# Nanobody mutants against a bacterial type 11 methyltransferase

Target, methyltransferase type 11 (possibly a single domain): MNPWEEINLSDYENHMKLESVYQLQTLNKMMWGQLNDYDVSSVLILGVAGGNGLNHVDRDRINVIYGVDINEDYLKICKERYPVLEDLFVPIRADITNEFCELPKADIVIADLFVEYVGCEIFASTIRKIKPKYVSVIIQVNEDDGFVSDSPYMTELKKLEKVHFCIDEKEISLSMKKIDYNLSYRTEENLPNGKKLIRLDYCFNLKD

Starting nanobody, numbered sequentially along the chain: EVQLVESGGGLVQAGGSLRLSCVASGIDLEGDSMAWYRQPPGNERDWVATIEGSKAYMADSVKGRFTVSRDNAKNTLYLQMNSLEPEDTATYYCWDGVNLIWGQGTLVTVSS

All structures and outcomes here were computed, and none was verified by experiment.

## The CDRs and the target surface around N55 and V84

With S to Y at position 33, Y to I at position 57 and G to F at position 97, predicted binding came out weaker than for the starting design, the initial reference. Binder S33 had rested against target N55, and binder Y57 against target R59 and V84, while G97 had only grazed target Y82. The mutant could not be placed reliably.

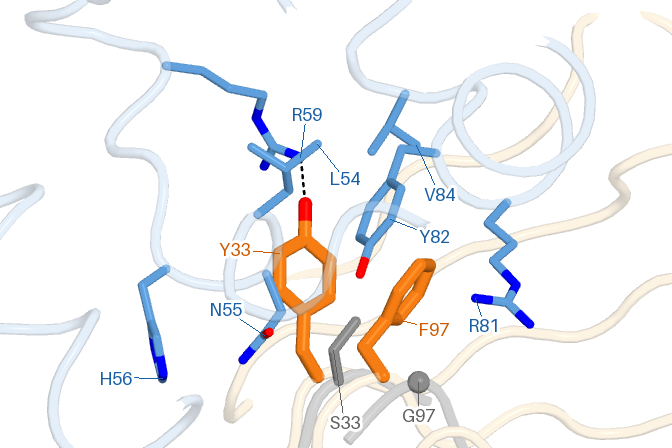
Positions 33 (S to Y) and 97 (G to F) near target N55, R81 and Y82, with old side chains gray, new ones orange and target residues blue. Here and below, any dashes link polar atoms that lie close in one sampled model; a bond that most other predictions lack is treated as absent in the text.

Modelled binding after Y to M at position 57 and G to I at position 97 was weaker. Aliphatic side chains replaced both the ring lying on target R59 and V84 and the flexible CDR3 glycine. No dependable pose emerged, and either mutation could have been responsible.

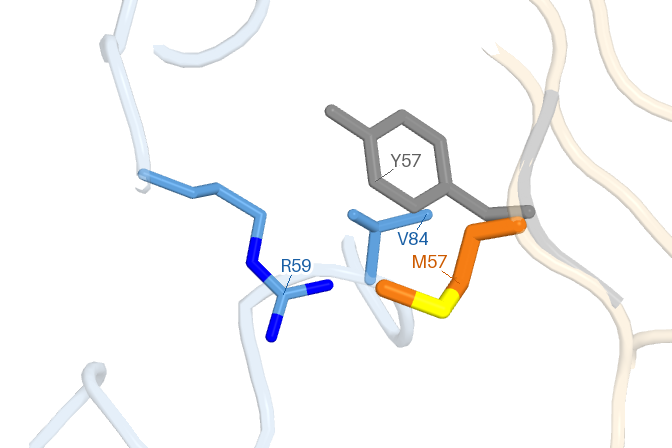
Y to M at position 57, overlaid on the reference pose, with target R59 and V84.

After Y to H at position 57, W to Q at position 95 and N to E at position 99, the predicted affinity was lower. The mutant had no well-defined pose. It had given up large rings against target R59, V84 and R81, which plausibly mattered more than the faint contacts of binder N99.

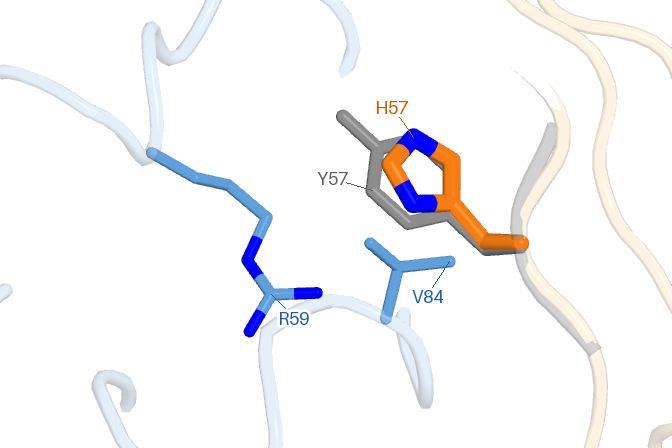
Y to H at position 57, overlaid on the reference pose, with target R59 and V84.

T to P at position 50 likely made the nanobody a looser binder than the reference in the model. The threonine had sat against target V84, and the mutant's placement was uncertain. Proline lacks a backbone NH and may have distorted the strand at the base of CDR2.

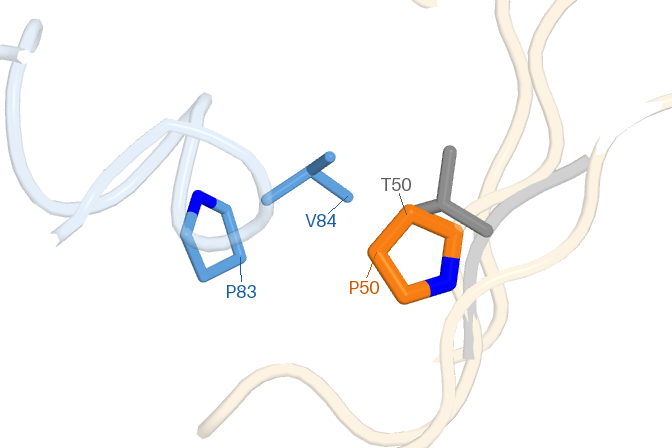
T to P at position 50, overlaid on the reference pose, with target P83 and V84.

With G to F at position 97 and N to Q at position 99, computed binding came out weaker than for the reference. The original residues had only brushed the target, G97 at Y82 and N99 at K17 and Q25. The mutant lacked a reliable pose, and those contacts did not explain why.

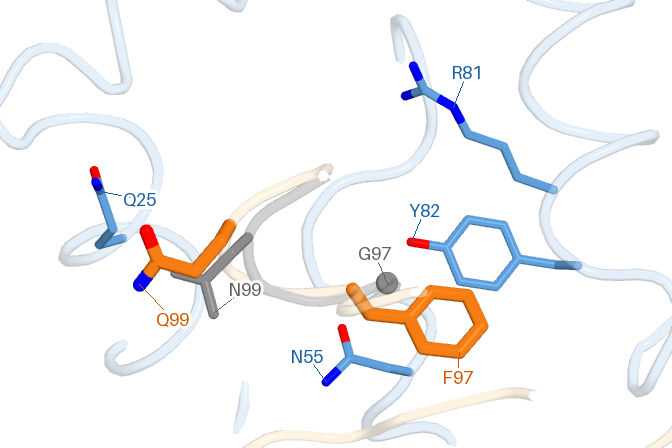
Positions 97 (G to F) and 99 (N to Q) with target Q25, N55, R81 and Y82.

Predicted binding after S to G at position 33, T to I at position 50 and L to E at position 100 was weaker. The replaced residues had touched target N55, V84, and E13 and L24, respectively. No pose was trustworthy, but a glutamate beside target E13 and L24 would be expected to bring charge repulsion and poorer packing.

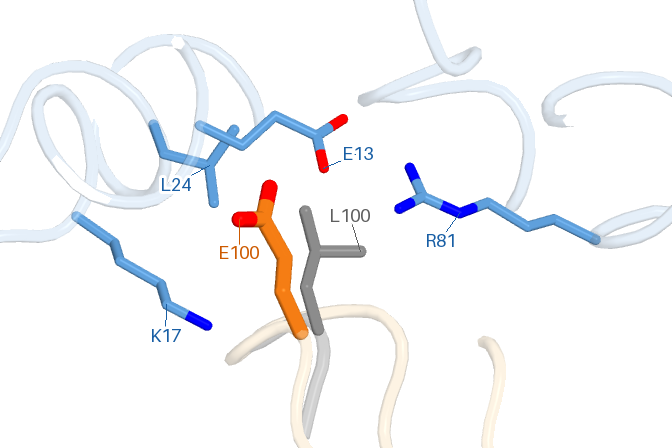
L to E at position 100, overlaid on the reference pose, with target E13, K17, L24 and R81.

## CDR3 and the target helices

After E to N at position 52 and V to Y at position 98, the modelled affinity was lower. Binder E52 had made marginal contact with target N55, and V98 with target L24, N28 and N55. The mutant's orientation was unresolved, leaving the cause unclear.

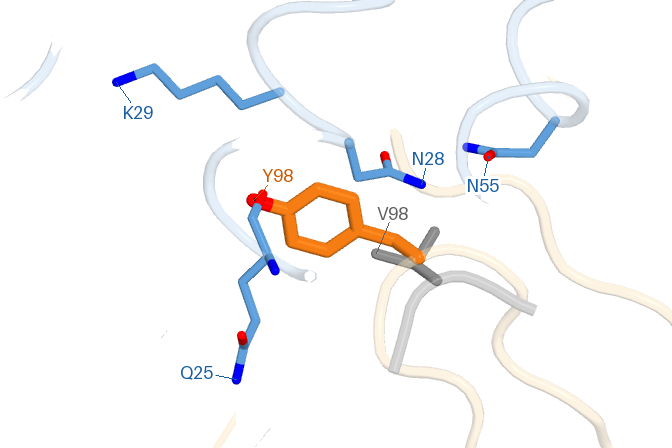
V to Y at position 98 with target Q25, N28, K29 and N55.

N to L at position 99 likely made the nanobody a much tighter binder than the reference in the model. Where asparagine had skimmed target K17 and Q25, leucine packed against Q25, and its backbone hydrogen-bonded to K17. Binder L100 also reached target R81, although binder Y37 lost its hydrogen bond to the R81 backbone. A nonpolar side chain against the methylenes of Q25 probably seated CDR3 more closely. This mutant became the reference.

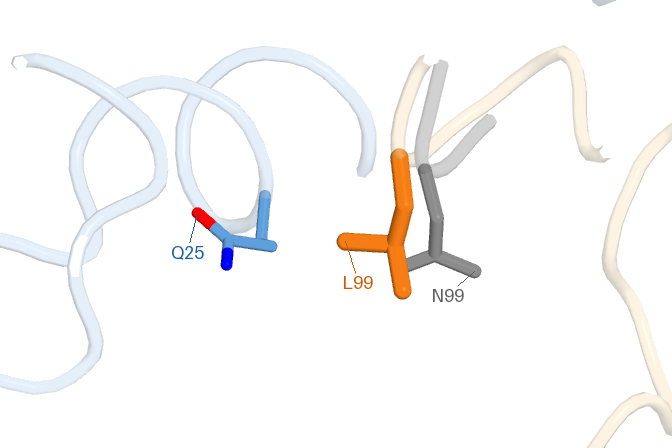
N to L at position 99 with target Q25.

With S to T at position 33 and V to T at position 98, predicted binding came out much weaker than for the reference. Binder S33 had lain against target N55, and V98 by now against target N28. The mutant had no credible pose. Exchanging a valine methyl for a hydroxyl may have weakened the N28 contact.

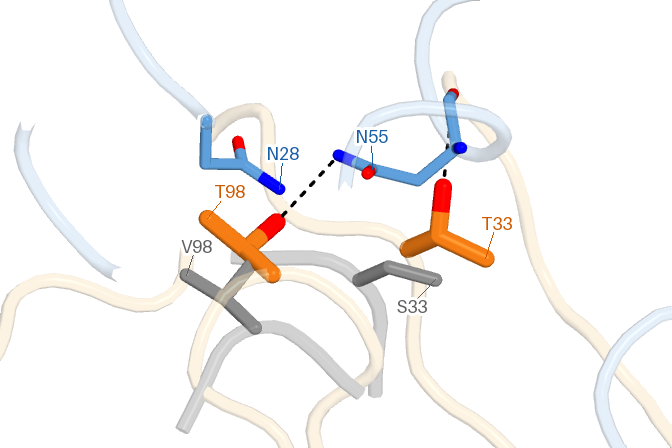
Positions 33 (S to T) and 98 (V to T) with target N28 and N55.

Computed binding after S to T at position 33, G to Y at position 97 and V to T at position 98 was much weaker. Unlike glycine, binder Y97 packed against target N55, R81 and Y82 and hydrogen-bonded to the R81 backbone, a bond that binder Y37 also regained. Both threonines, however, scarcely reached the target. Binder E52 lost its packing with target N55, L99 its bond to target K17, and L100 its contact with target R81, apparently outweighing the gains.

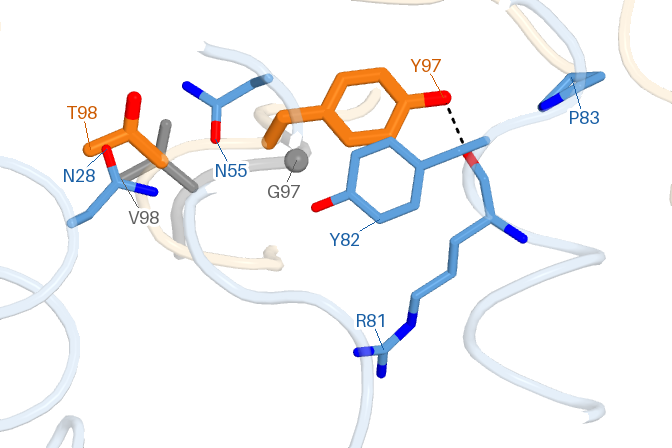
Positions 97 (G to Y) and 98 (V to T) with target N28, N55, R81 and Y82.

## The target loops and adjoining helices

After Y to W at position 57, the predicted affinity was much lower. The tyrosine's fit against target R59 and V84 gave way to an uncertain pose. Because this mutation stood alone, it suggested that aromatic character was insufficient and that ring shape or the hydroxyl mattered.

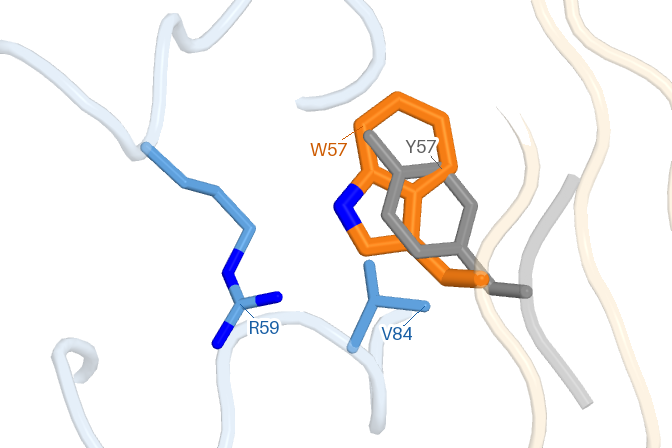
Y to W at position 57 with target R59 and V84.

S to T at position 33, E to Q at position 52 and G to Y at position 97 likely made the nanobody a much tighter binder than the reference in the model. Binder T33 kept the packing on target N55 and added a hydrogen bond to its backbone. Q52 bonded to the backbone of target N55 and V57, where glutamate had only packed against N55. Y97 again lay against target N55, R81 and Y82 and bonded to the R81 backbone.

The earlier mutant with T33 and Y97 had carried E52 and T98, so the difference lay in Q52, the retained V98, or both. Glutamine can donate hydrogen bonds to backbone carbonyls, which charged glutamate cannot. All three mutations entered the reference.

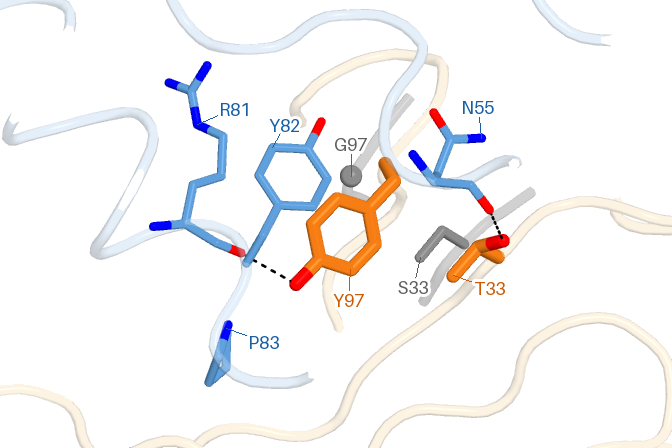
Positions 33 (S to T) and 97 (G to Y) with target N55, R81, Y82 and P83.

With D to L at position 32 and V to F at position 98, modelled binding came out stronger than for the reference. Neither residue at position 32 made persistent target contact, whereas F98 extended valine's contact with target N28 to Q25 and K29. The broad ring along this helix was the likelier contributor, although it was not tested alone. Both mutations were carried forward.

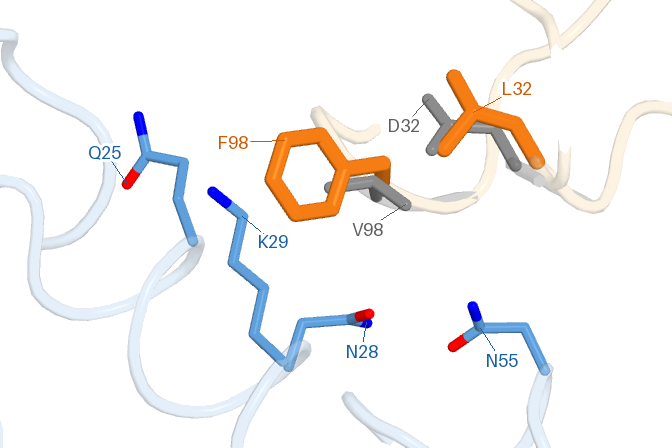
Positions 32 (D to L) and 98 (V to F) with target Q25, N28, K29 and N55.

Predicted binding after Y to L at position 57, Y to F at position 97 and L to R at position 100 was much weaker. The mutant could not be positioned with confidence. It lacked the ring against target R59 and V84 and the hydroxyl presumably bonding to target R81. It also put a positive charge where leucine had packed against target E13, L24 and R81.

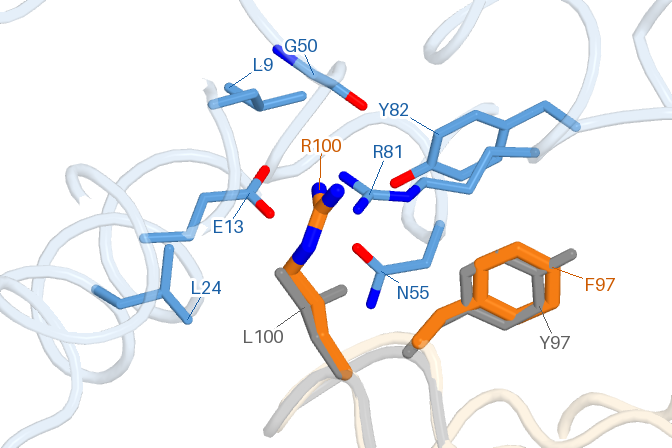
Positions 97 (Y to F) and 100 (L to R), overlaid on the reference pose, with target E13, L24, N55, R81 and Y82.

After L to S at position 100, the computed affinity was much lower. Serine kept the backbone hydrogen bond to target K17 but lost the packing against E13, L24 and R81, and binder Y97 no longer packed against R81. The leucine's nonpolar bulk therefore appeared important, possibly also for holding R81 in place.

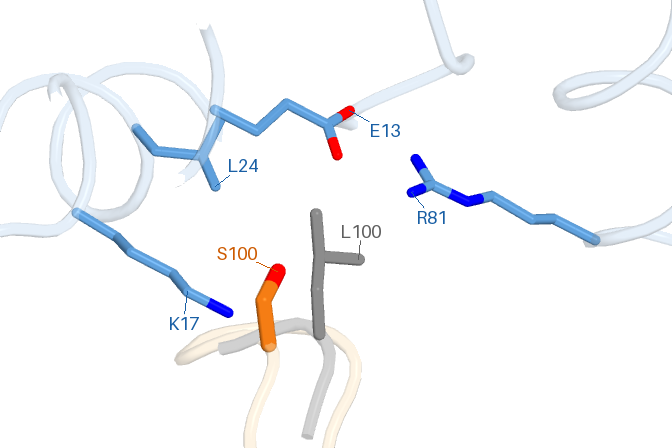
L to S at position 100 with target E13, K17, L24 and R81.

## CDR2 and the target loop from V57 to D60

Q to M at position 52 and F to I at position 98 likely made the nanobody a looser binder than the reference in the model. Binder M52 traded hydrogen bonds to the backbone of target N55 and V57 for packing against N55, R59 and V84, while I98 reached only target N28. Binder Y37 gained a bond to the target E80 backbone, but K55 lost its salt bridge to target D58, and L100 its bond to target K17. The new contacts seemingly did not compensate.

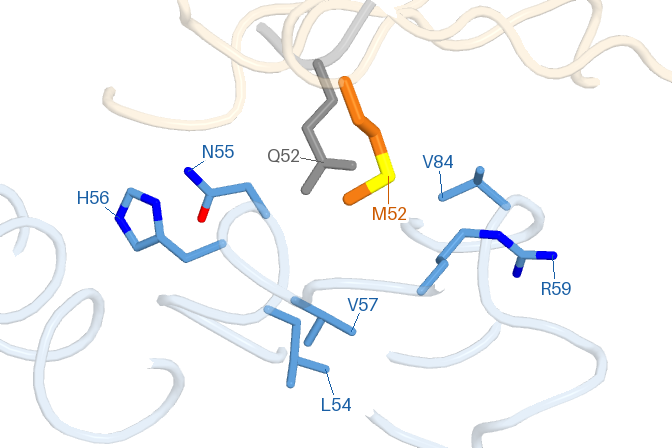
Q to M at position 52 with target N55, V57, R59 and V84.

With T to R at position 50, K to R at position 55 and Y to E at position 57, predicted binding came out much weaker than for the reference. Binder R50 added a hydrogen bond to the target N55 backbone and E57 paired with target R59, both still touching V84. Binder R55 kept lysine's salt bridge to target D60, but lost the one to D58 and sat near the like-charged R59. Binder T33 and Q52 lost their bonds to target N55 and V57, respectively, and L100 left target R81, suggesting a wider disturbance of the fit.

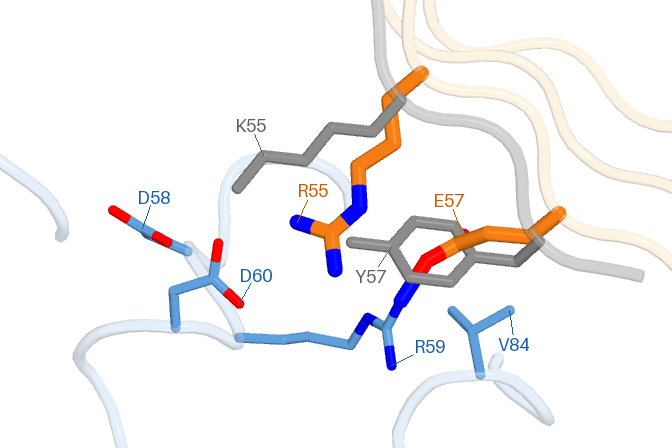
Positions 55 (K to R) and 57 (Y to E) with target D58, R59, D60 and V84.

## The overall interface

The best design carried L32, T33, Q52, Y97, F98 and L99. It had a confidently modelled interface and was predicted to bind much more strongly than the starting nanobody.

Its sequence: EVQLVESGGGLVQAGGSLRLSCVASGIDLEGLTMAWYRQPPGNERDWVATIQGSKAYMADSVKGRFTVSRDNAKNTLYLQMNSLEPEDTATYYCWDYFLLIWGQGTLVTVSS

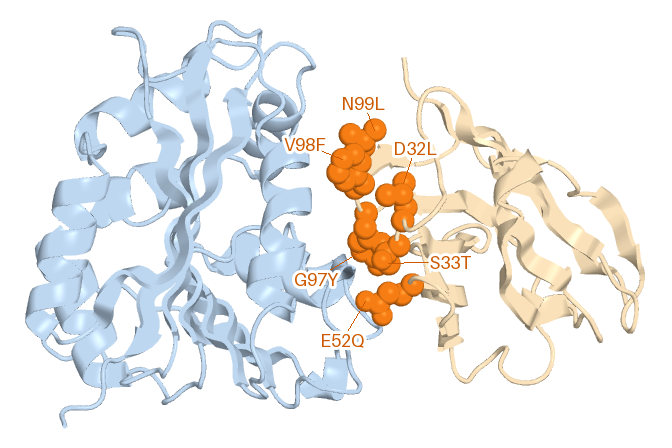
The whole complex, with the target pale blue, the binder pale orange and side chains differing from the start as orange spheres.

The predictions favored large nonpolar CDR3 side chains against the target helices: F98 on Q25, N28 and K29, L99 on Q25, and L100 on E13, L24 and R81. Single mutations supported the two leucines most directly. Exposed target backbone favored hydrogen-bonding side chains, with binder T33 and Q52 at N55 and V57, and binder Y37 and Y97 at R81. Binder K55 complemented target D58 and D60, W95 covered target R81, and W47, T50 and Y57 packed around target V84.

The predictions disfavored proline at binder position 50, tryptophan at 57 and serine at 100. They also argued against any other tested replacement of Y57, phenylalanine at 97, threonine at 98 and charge at 100, although these occurred only alongside other mutations.